# Fitting a minibinder to a loop on an HNH domain

An exposed loop poses a mixed chemical problem: its backbone needs hydrogen-bond partners, its nonpolar side chains need cover, and any nearby charge must be paired or left in water. Our target, an HNH domain-containing protein from Eubacteriales, presents such a loop, with a tyrosine and an arginine on the neighbouring helices. All structures and binding effects here are computed, not measured, and may be mistaken.

Target sequence: MARSIMQVGRYCYICKKEYNLYTTTNLEEHHVFGGPLRSLSEHYGLKVYLCHRHHNEPPTGVHFDATARWRLERDAKRAFDQRHGAGMLDKLIKKVQEDKADAV

Starting minibinder, 82 residues: QPVRVRVEAIVPDGRDLRVHFVSDGVEYALVVPRESKPIVDRVLREMAARMRDTPDGEALIYDIARRIQRAVRADQARRRGQ

Co-folded model of the target and the binder:
């Protein structure tokens, strides 16, 4: 179980980023890249805490707001690439997707 | 059910000011520049009636935070001559 590379501490990432507001209760962990990429997100700590309103509640929850999802992906790419080199998350995602396609 | 939003504390923290809210036992902390205390005080005065009785405490805290941050950003832009 990897620690997040996107935040230090347990608070709603979006509340902090948008309002500099620390919301610390009723938090849910959100893997920025889901589905077939969920294990990649876990392994590299590409995950944040979100309050219910920003996780799974319309219209602002990331499951209902493509712009919010894009911002999280952008932030995850920045954090990953700062640690591992420019463009490296994109390369890794491509390789994971290619490996899954080849295994079929 | 109507709920109350309370300001539990307004605390200096270096160059920052922390505004601590509580609603339904859930704690929130808004962080703004220390020099923005007059903005915080004004917005809290304007919202005081709603803070006493609101259908959604969390939504009200977000609205208060949004109003404060908007005013803080406008004030910072004026100081830079933007």
């Amino acid at each position: 179980m990897a620690r997040s590379i996107m935040q230090v501490g347990r608070y709603c990432y979006i509340c902090k980023k948008e309002y500099n507001l620390y919301t610390t209760t009723n938090l849910e962990e959100h893997h920025v890249f889901g589905g077939p990429l969920r294990s990649l997100s876990e392994h590299y700590g590409l995950k944040v805490y979100l309050c219910h309103r920003h996780h799974n509640e319309p219209p602002t929850g990331v499951h209902f707001d493509a712009t919010a999802r894009w911002r999280l992906e952008r932030d995850a790419k920045r954090a990953f690439d700062q640690r591992h080199g420019a463009g490296m998350l994109d390369k890794l995602i491509k390789k994971v997707q290619e490996d899954k396609a080849d295994a079929v | 059910q109507p709920v109350r939003v309370r300001v539990e504390a307004i605390v200096p923290d270096g160059r920052d000011l922390r505004v601590h809210f509580v609603s339904d036992g859930v704690e929130y902390a808004l962080v703004v520049p220390r020099e923005s205390k007059p903005i915080v005080d004004r917005v809290l005065r304007e919202m005081a009636a709603r803070m006493r009785d609101t259908p959604d405490g969390e939504a009200l805290i977000y609205d208060i935070a949004r109003r404060i941050q908007r005013a803080v950003r406008a004030d910072q832009a004026r100081r830079r001559g933007q």

The binder's third strand runs along the loop, its Ala29 and Val31 pairing backbone to backbone with target Tyr22 and Asn20. Its second helix covers target Tyr19 and Leu21 and reaches Arg53. Each candidate is compared with the parent sequence, meaning the best design up to that point.

## L30I/A59K

This pair is predicted to be damaging. In the parent, binder Leu30 rests on target Leu21, and binder Ala59 just grazes target Arg53. Isoleucine branches closer to the backbone and may fit less well, while lysine could repel the arginine. The candidate has no reliable bound model, so neither idea can be checked.

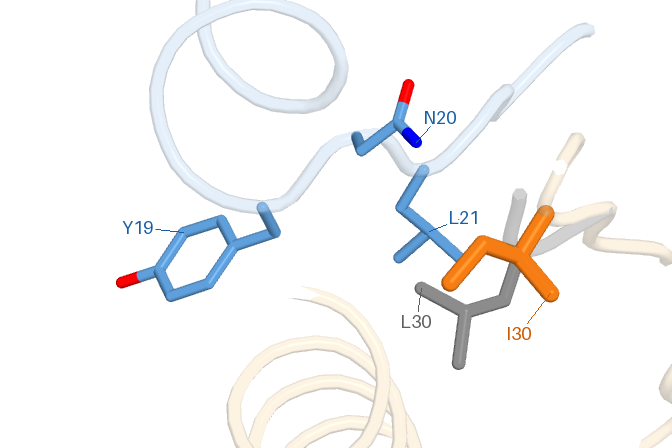
L30I near target Tyr19, Asn20 and Leu21, with the old side chain gray, the new one orange and target residues blue. Here and below, any dashes link polar atoms that lie close in one sampled model; the text follows the consensus of the predictions, so the two can differ.

## A65F

Predicted affinity decreases sharply with A65F. Binder Ala65, on the second helix, sets its methyl group against target Leu21. With phenylalanine the binder cannot be placed with confidence; I infer that the helix lies too close to the target to admit a ring here.

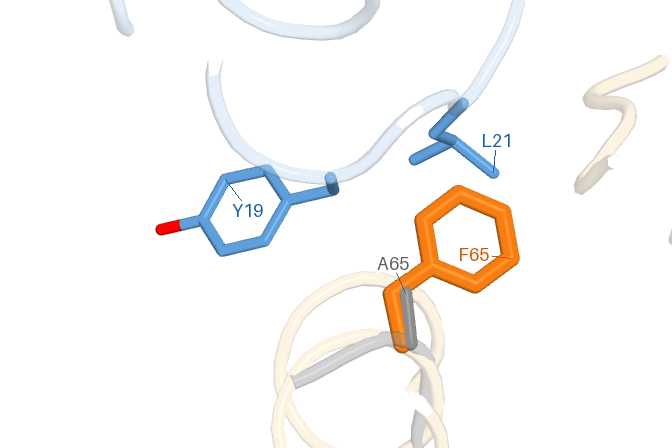
A65F laid onto the parent's pose, with target Tyr19 and Leu21.

## E58D

E58D is predicted to bind much better and becomes the parent sequence. The shorter acid keeps the salt bridge to target Arg53 and also packs against it, perhaps letting the binder settle differently. Binder Glu27, Tyr28 and Leu30 gain contacts with the target loop, although binder Val31 and Gln69 lose hydrogen bonds to the target backbone.

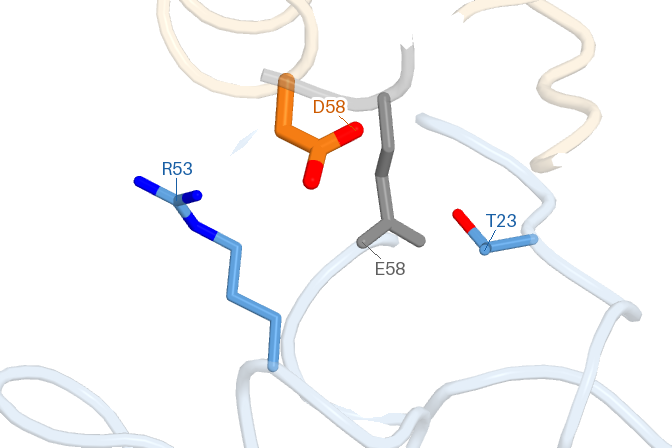
E58D with target Thr23 and Arg53.

## Y62L

The predicted effect of Y62L is negative. Binder Tyr62 spreads from the helix across target Tyr19, Leu21, Arg53 and His54, whereas leucine reaches only Tyr19 and His54. The hydrogen bonds from binder Val31 and Gln69 return, but Asp58 no longer lies against the arginine. Reduced cover around Arg53 may be the cost in this background.

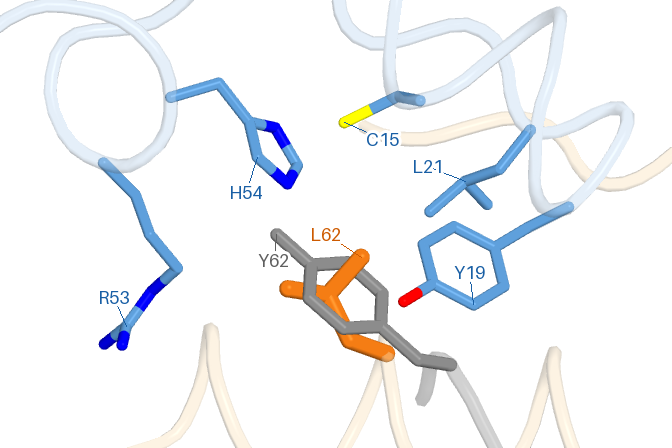
Y62L among target Cys15, Tyr19, Leu21, Arg53 and His54.

## A29V/D58Q/Y62L

Together these mutations are predicted to be advantageous, and all three are carried forward. Binder Val29 retains the backbone bond to target Tyr22, and valine generally suits a strand. Gln58 trades the salt bridge with target Arg53 for a hydrogen bond while staying packed against it. Leu62 again touches only target Tyr19 and His54. Since Y62L alone is unfavourable, the gain presumably comes from one or both of its companions, or from the combination.

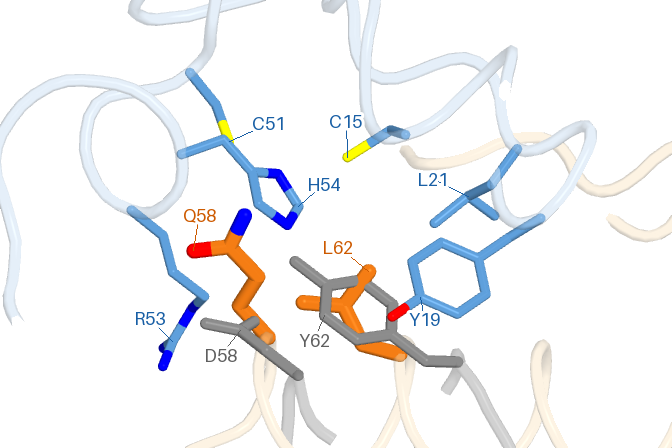
Y62L and D58Q with target residues including Tyr19, Leu21, Arg53 and His54.

## V26N/E27P

Predicted affinity increases with V26N/E27P, making this the new parent sequence. Binder Val26 and Glu27, early in the third strand, scarcely reach the target. Now the binder's Asn26 hydrogen-bonds to target Thr25 and the target's own Asn26, while Pro27 sits against Thr25. An amide suits this polar end of the loop, and proline may steady the binder backbone, but their contributions cannot be separated.

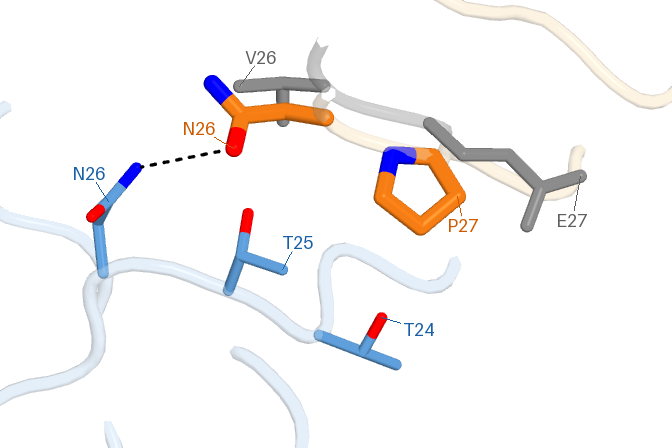
V26N and E27P beside target Thr24, Thr25 and Asn26.

## Q58R/A65L

This candidate is predicted to bind far worse, and it yields no dependable complex. Q58R replaces a hydrogen-bond partner of target Arg53 with a like charge. A65L enlarges a binder side chain that, in this parent, contacts target Tyr19. Either could be responsible, and crowding at position 65 would agree with A65F.

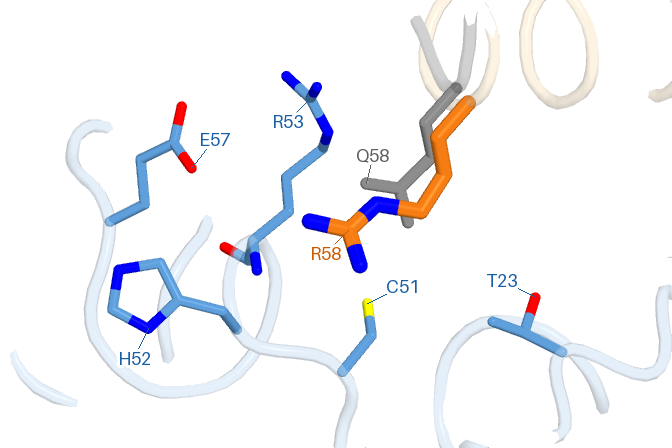
Q58R laid onto the parent's pose, near target Thr23, Cys51, His52, Arg53 and Glu57.

## P27E/V29T/Q58E

The predicted effect of this trio is strongly negative. Binder Glu27 gives up the proline's packing against target Thr25, while Thr29 preserves the backbone bond to target Tyr22. Glu58 forms a salt bridge with target Arg53 but lacks the glutamine's packing, and the helix loses contacts with target His54 and Tyr19. Charge pairing apparently does not make up for a looser fit.

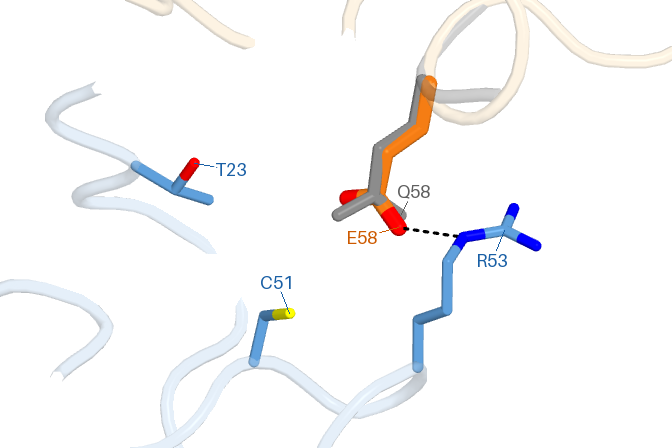
Q58E with target Thr23, Cys51 and Arg53.

## Q69E

Q69E is predicted to be tolerated, with no gain, so the parent stays. Binder Gln69 leans on target Tyr19 and hydrogen-bonds to its backbone; glutamate, lacking the amide donor, makes no lasting contact. Either those interactions contribute little, or renewed packing of binder Tyr28 against target Leu21 offsets their loss.

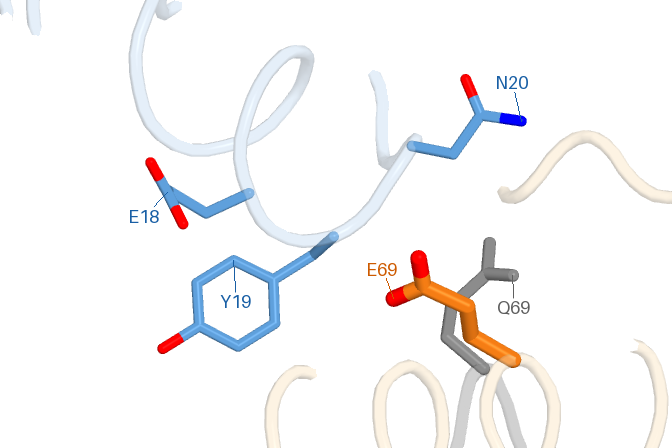
Q69E near target Glu18, Tyr19 and Asn20.

## L62F/R73G

Predicted affinity is essentially unchanged by L62F/R73G, and neither mutation is kept. Binder Phe62 retains the leucine's partners and adds target Cys15, Leu21, Cys51 and Arg53. Meanwhile Gly73 loses the arginine's hydrogen bond to the backbone of target Glu18, and binder Gln58 stops packing against Arg53. Gains and losses may cancel, or both may be small.

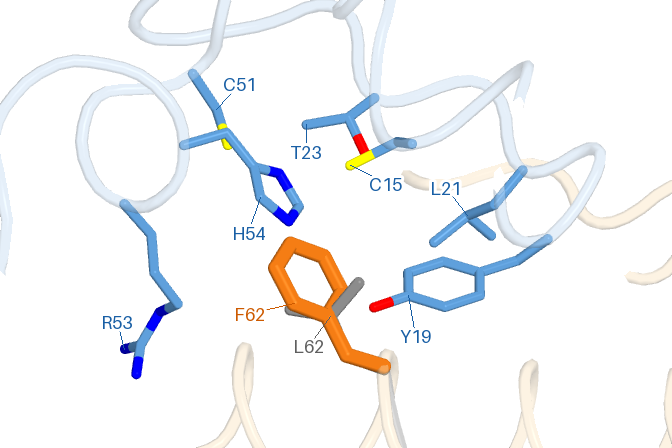
L62F among target residues including Cys15, Tyr19, Leu21, Cys51, Arg53 and His54.

## V31M/A59S/Q69S

These three are predicted to be damaging together. Binder Met31 keeps the valine's contacts with target Asn20 and Tyr22. Ser59 gains a hydrogen bond to target Arg53 as Gln58 loses its own, and Ser69 lets go of target Tyr19. Because Q69E sheds the same contacts harmlessly, I would suspect the rearrangement around Arg53, though nothing isolates it.

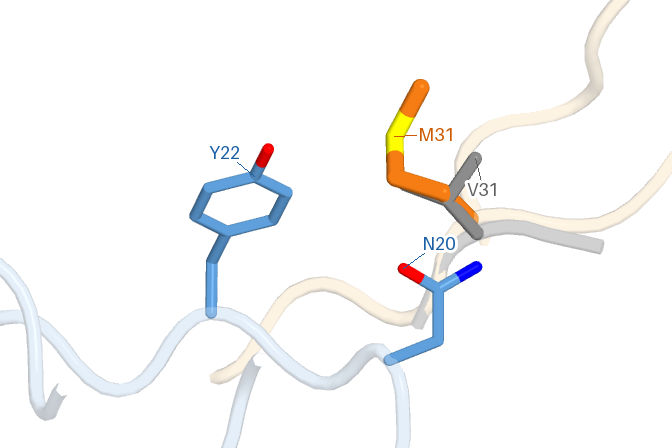
V31M beside target Asn20 and Tyr22.

## A59R/Q76R

The predicted effect of A59R/Q76R is neutral, leaving the parent in place. Binder position 76 makes no persistent contact with either side chain. Arg59 brings a positive charge close to target Arg53, which alanine only brushes. One would expect repulsion, and the contacts do not explain the absence of a penalty.

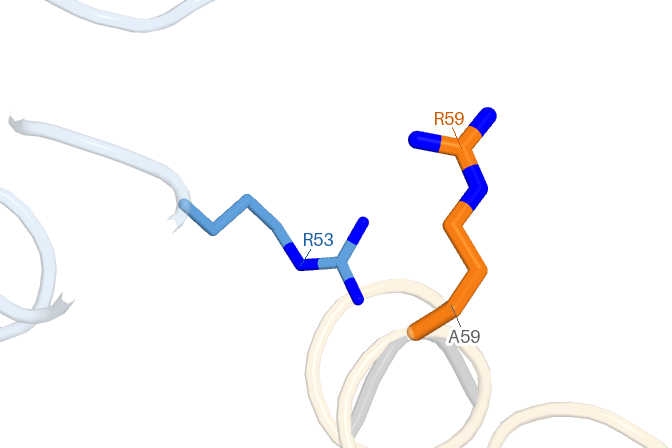
A59R next to target Arg53.

## Q58Y

On its own, Q58Y is predicted to be severely damaging. The ring lies against target Thr23, Cys51 and Arg53, but the glutamine's hydrogen bond to Arg53 disappears. Touching more surface is evidently not enough: this position seems to favour a compact polar group that both bonds to the arginine and fits against it.

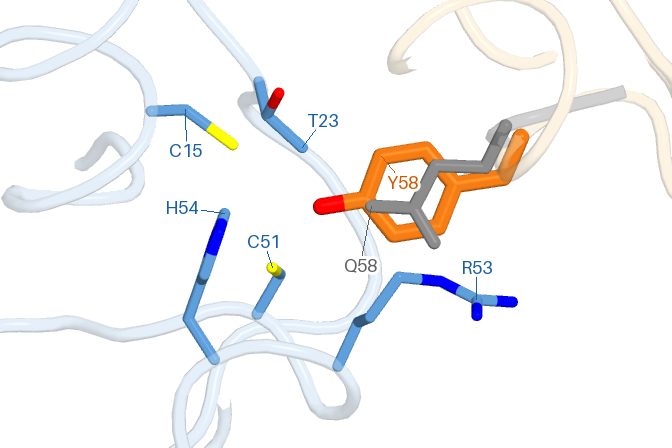
Q58Y with target Cys15, Thr23, Cys51, Arg53 and His54.

## V29L/A65R

With V29L/A65R, predicted affinity decreases steeply, and no trustworthy bound arrangement emerges. Binder Val29 bonds to target Tyr22 through its backbone, which leucine could in principle do too. Arginine in place of Ala65, which faces target Tyr19, is the likelier cause, since the other candidates that enlarge this alanine fare similarly.

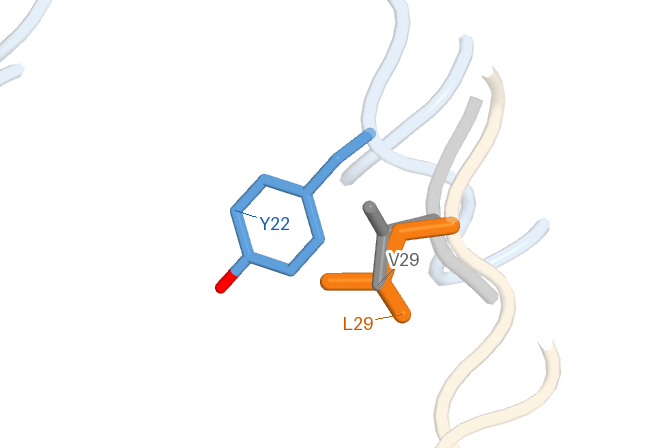
V29L beside target Tyr22.

## P27S/Q58E/A59E

This combination is predicted to bind much worse. Both binder glutamates form salt bridges with target Arg53, and Glu59 packs against it, but position 58 no longer does. Ser27 loses the proline's contact with target Thr25, and binder Asn26 exchanges its hydrogen bond to that threonine for packing. As in P27E/V29T/Q58E, proline leaves as Glu58 arrives, so the blame cannot be divided.

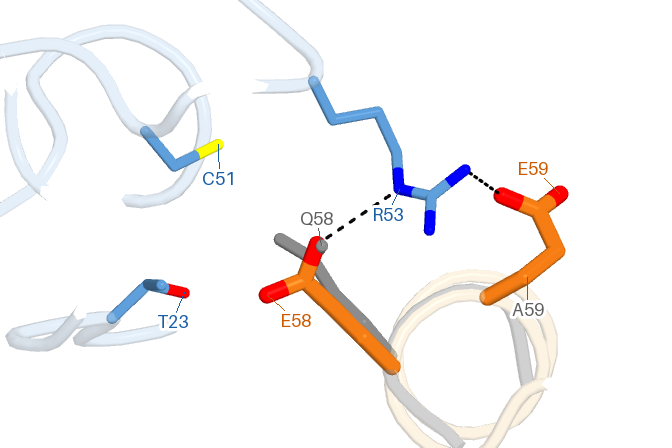
Q58E and A59E near target Thr23, Cys51 and Arg53.

## D56F/L62H/R73L

The predicted effect of these mutations is negative. Phe56 removes a salt bridge between a binder loop and target Arg53, and Leu73 drops the hydrogen bond to target Glu18. His62 keeps target Tyr19, leaves His54, and gains Cys15 and Arg53. It hydrogen-bonds to that arginine, but binder Gln58 disengages from it. The lost polar interactions plausibly outweigh the new ones.

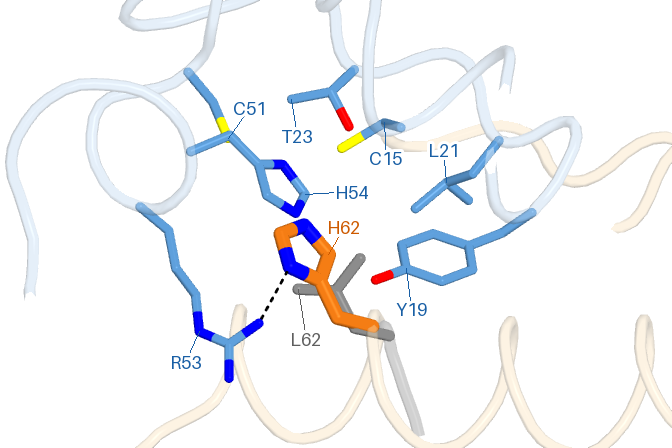
L62H among target residues including Cys15, Tyr19, Arg53 and His54.

## The best design: V26N/E27P/A29V/E58Q/Y62L

The candidate that adds V26N/E27P ranks best overall. It is predicted to bind far better than the start, and its interface is modelled with confidence.

Final sequence: QPVRVRVEAIVPDGRDLRVHFVSDGNPYVLVVPRESKPIVDRVLREMAARMRDTPDGQALILDIARRIQRAVRADQARRRGQ

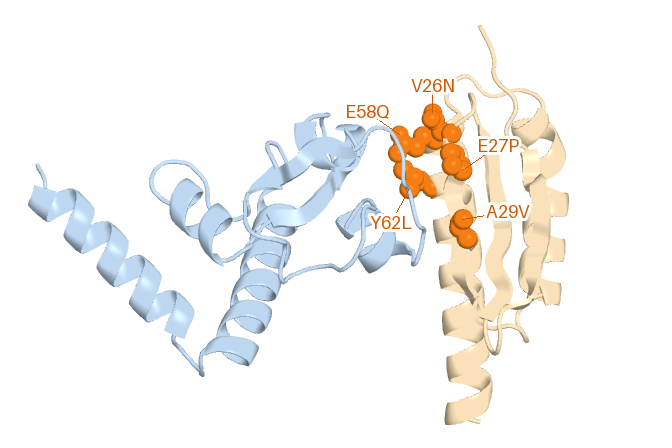
The final complex, with the target pale blue, the binder pale orange and side chains that differ from the start as orange spheres.

## What this target wants

The predictions favour a binder strand paired with the target loop, using the backbone at positions 29 and 31 to engage target Tyr22 and Asn20. Binder Tyr28 covers target Thr23, and the hydrophobic Leu30 and Ile61 cover target Leu21. Near target Thr25, the preferred binder pair is Asn26 with Pro27.

On the helix, they favour alanine at 65 and a polar residue at 58 that both bonds to and packs against target Arg53: aspartate, or glutamine alongside Val29 and Leu62. Binder Asp56 supplies a nearby countercharge. Position 62 suits a hydrophobic side chain whose best size appears to depend on context, while 69 and 76 seem more forgiving.

The models argue against bulk at 65, against glutamate, tyrosine and probably arginine at 58, and against adding salt bridges to Arg53 at the expense of close packing.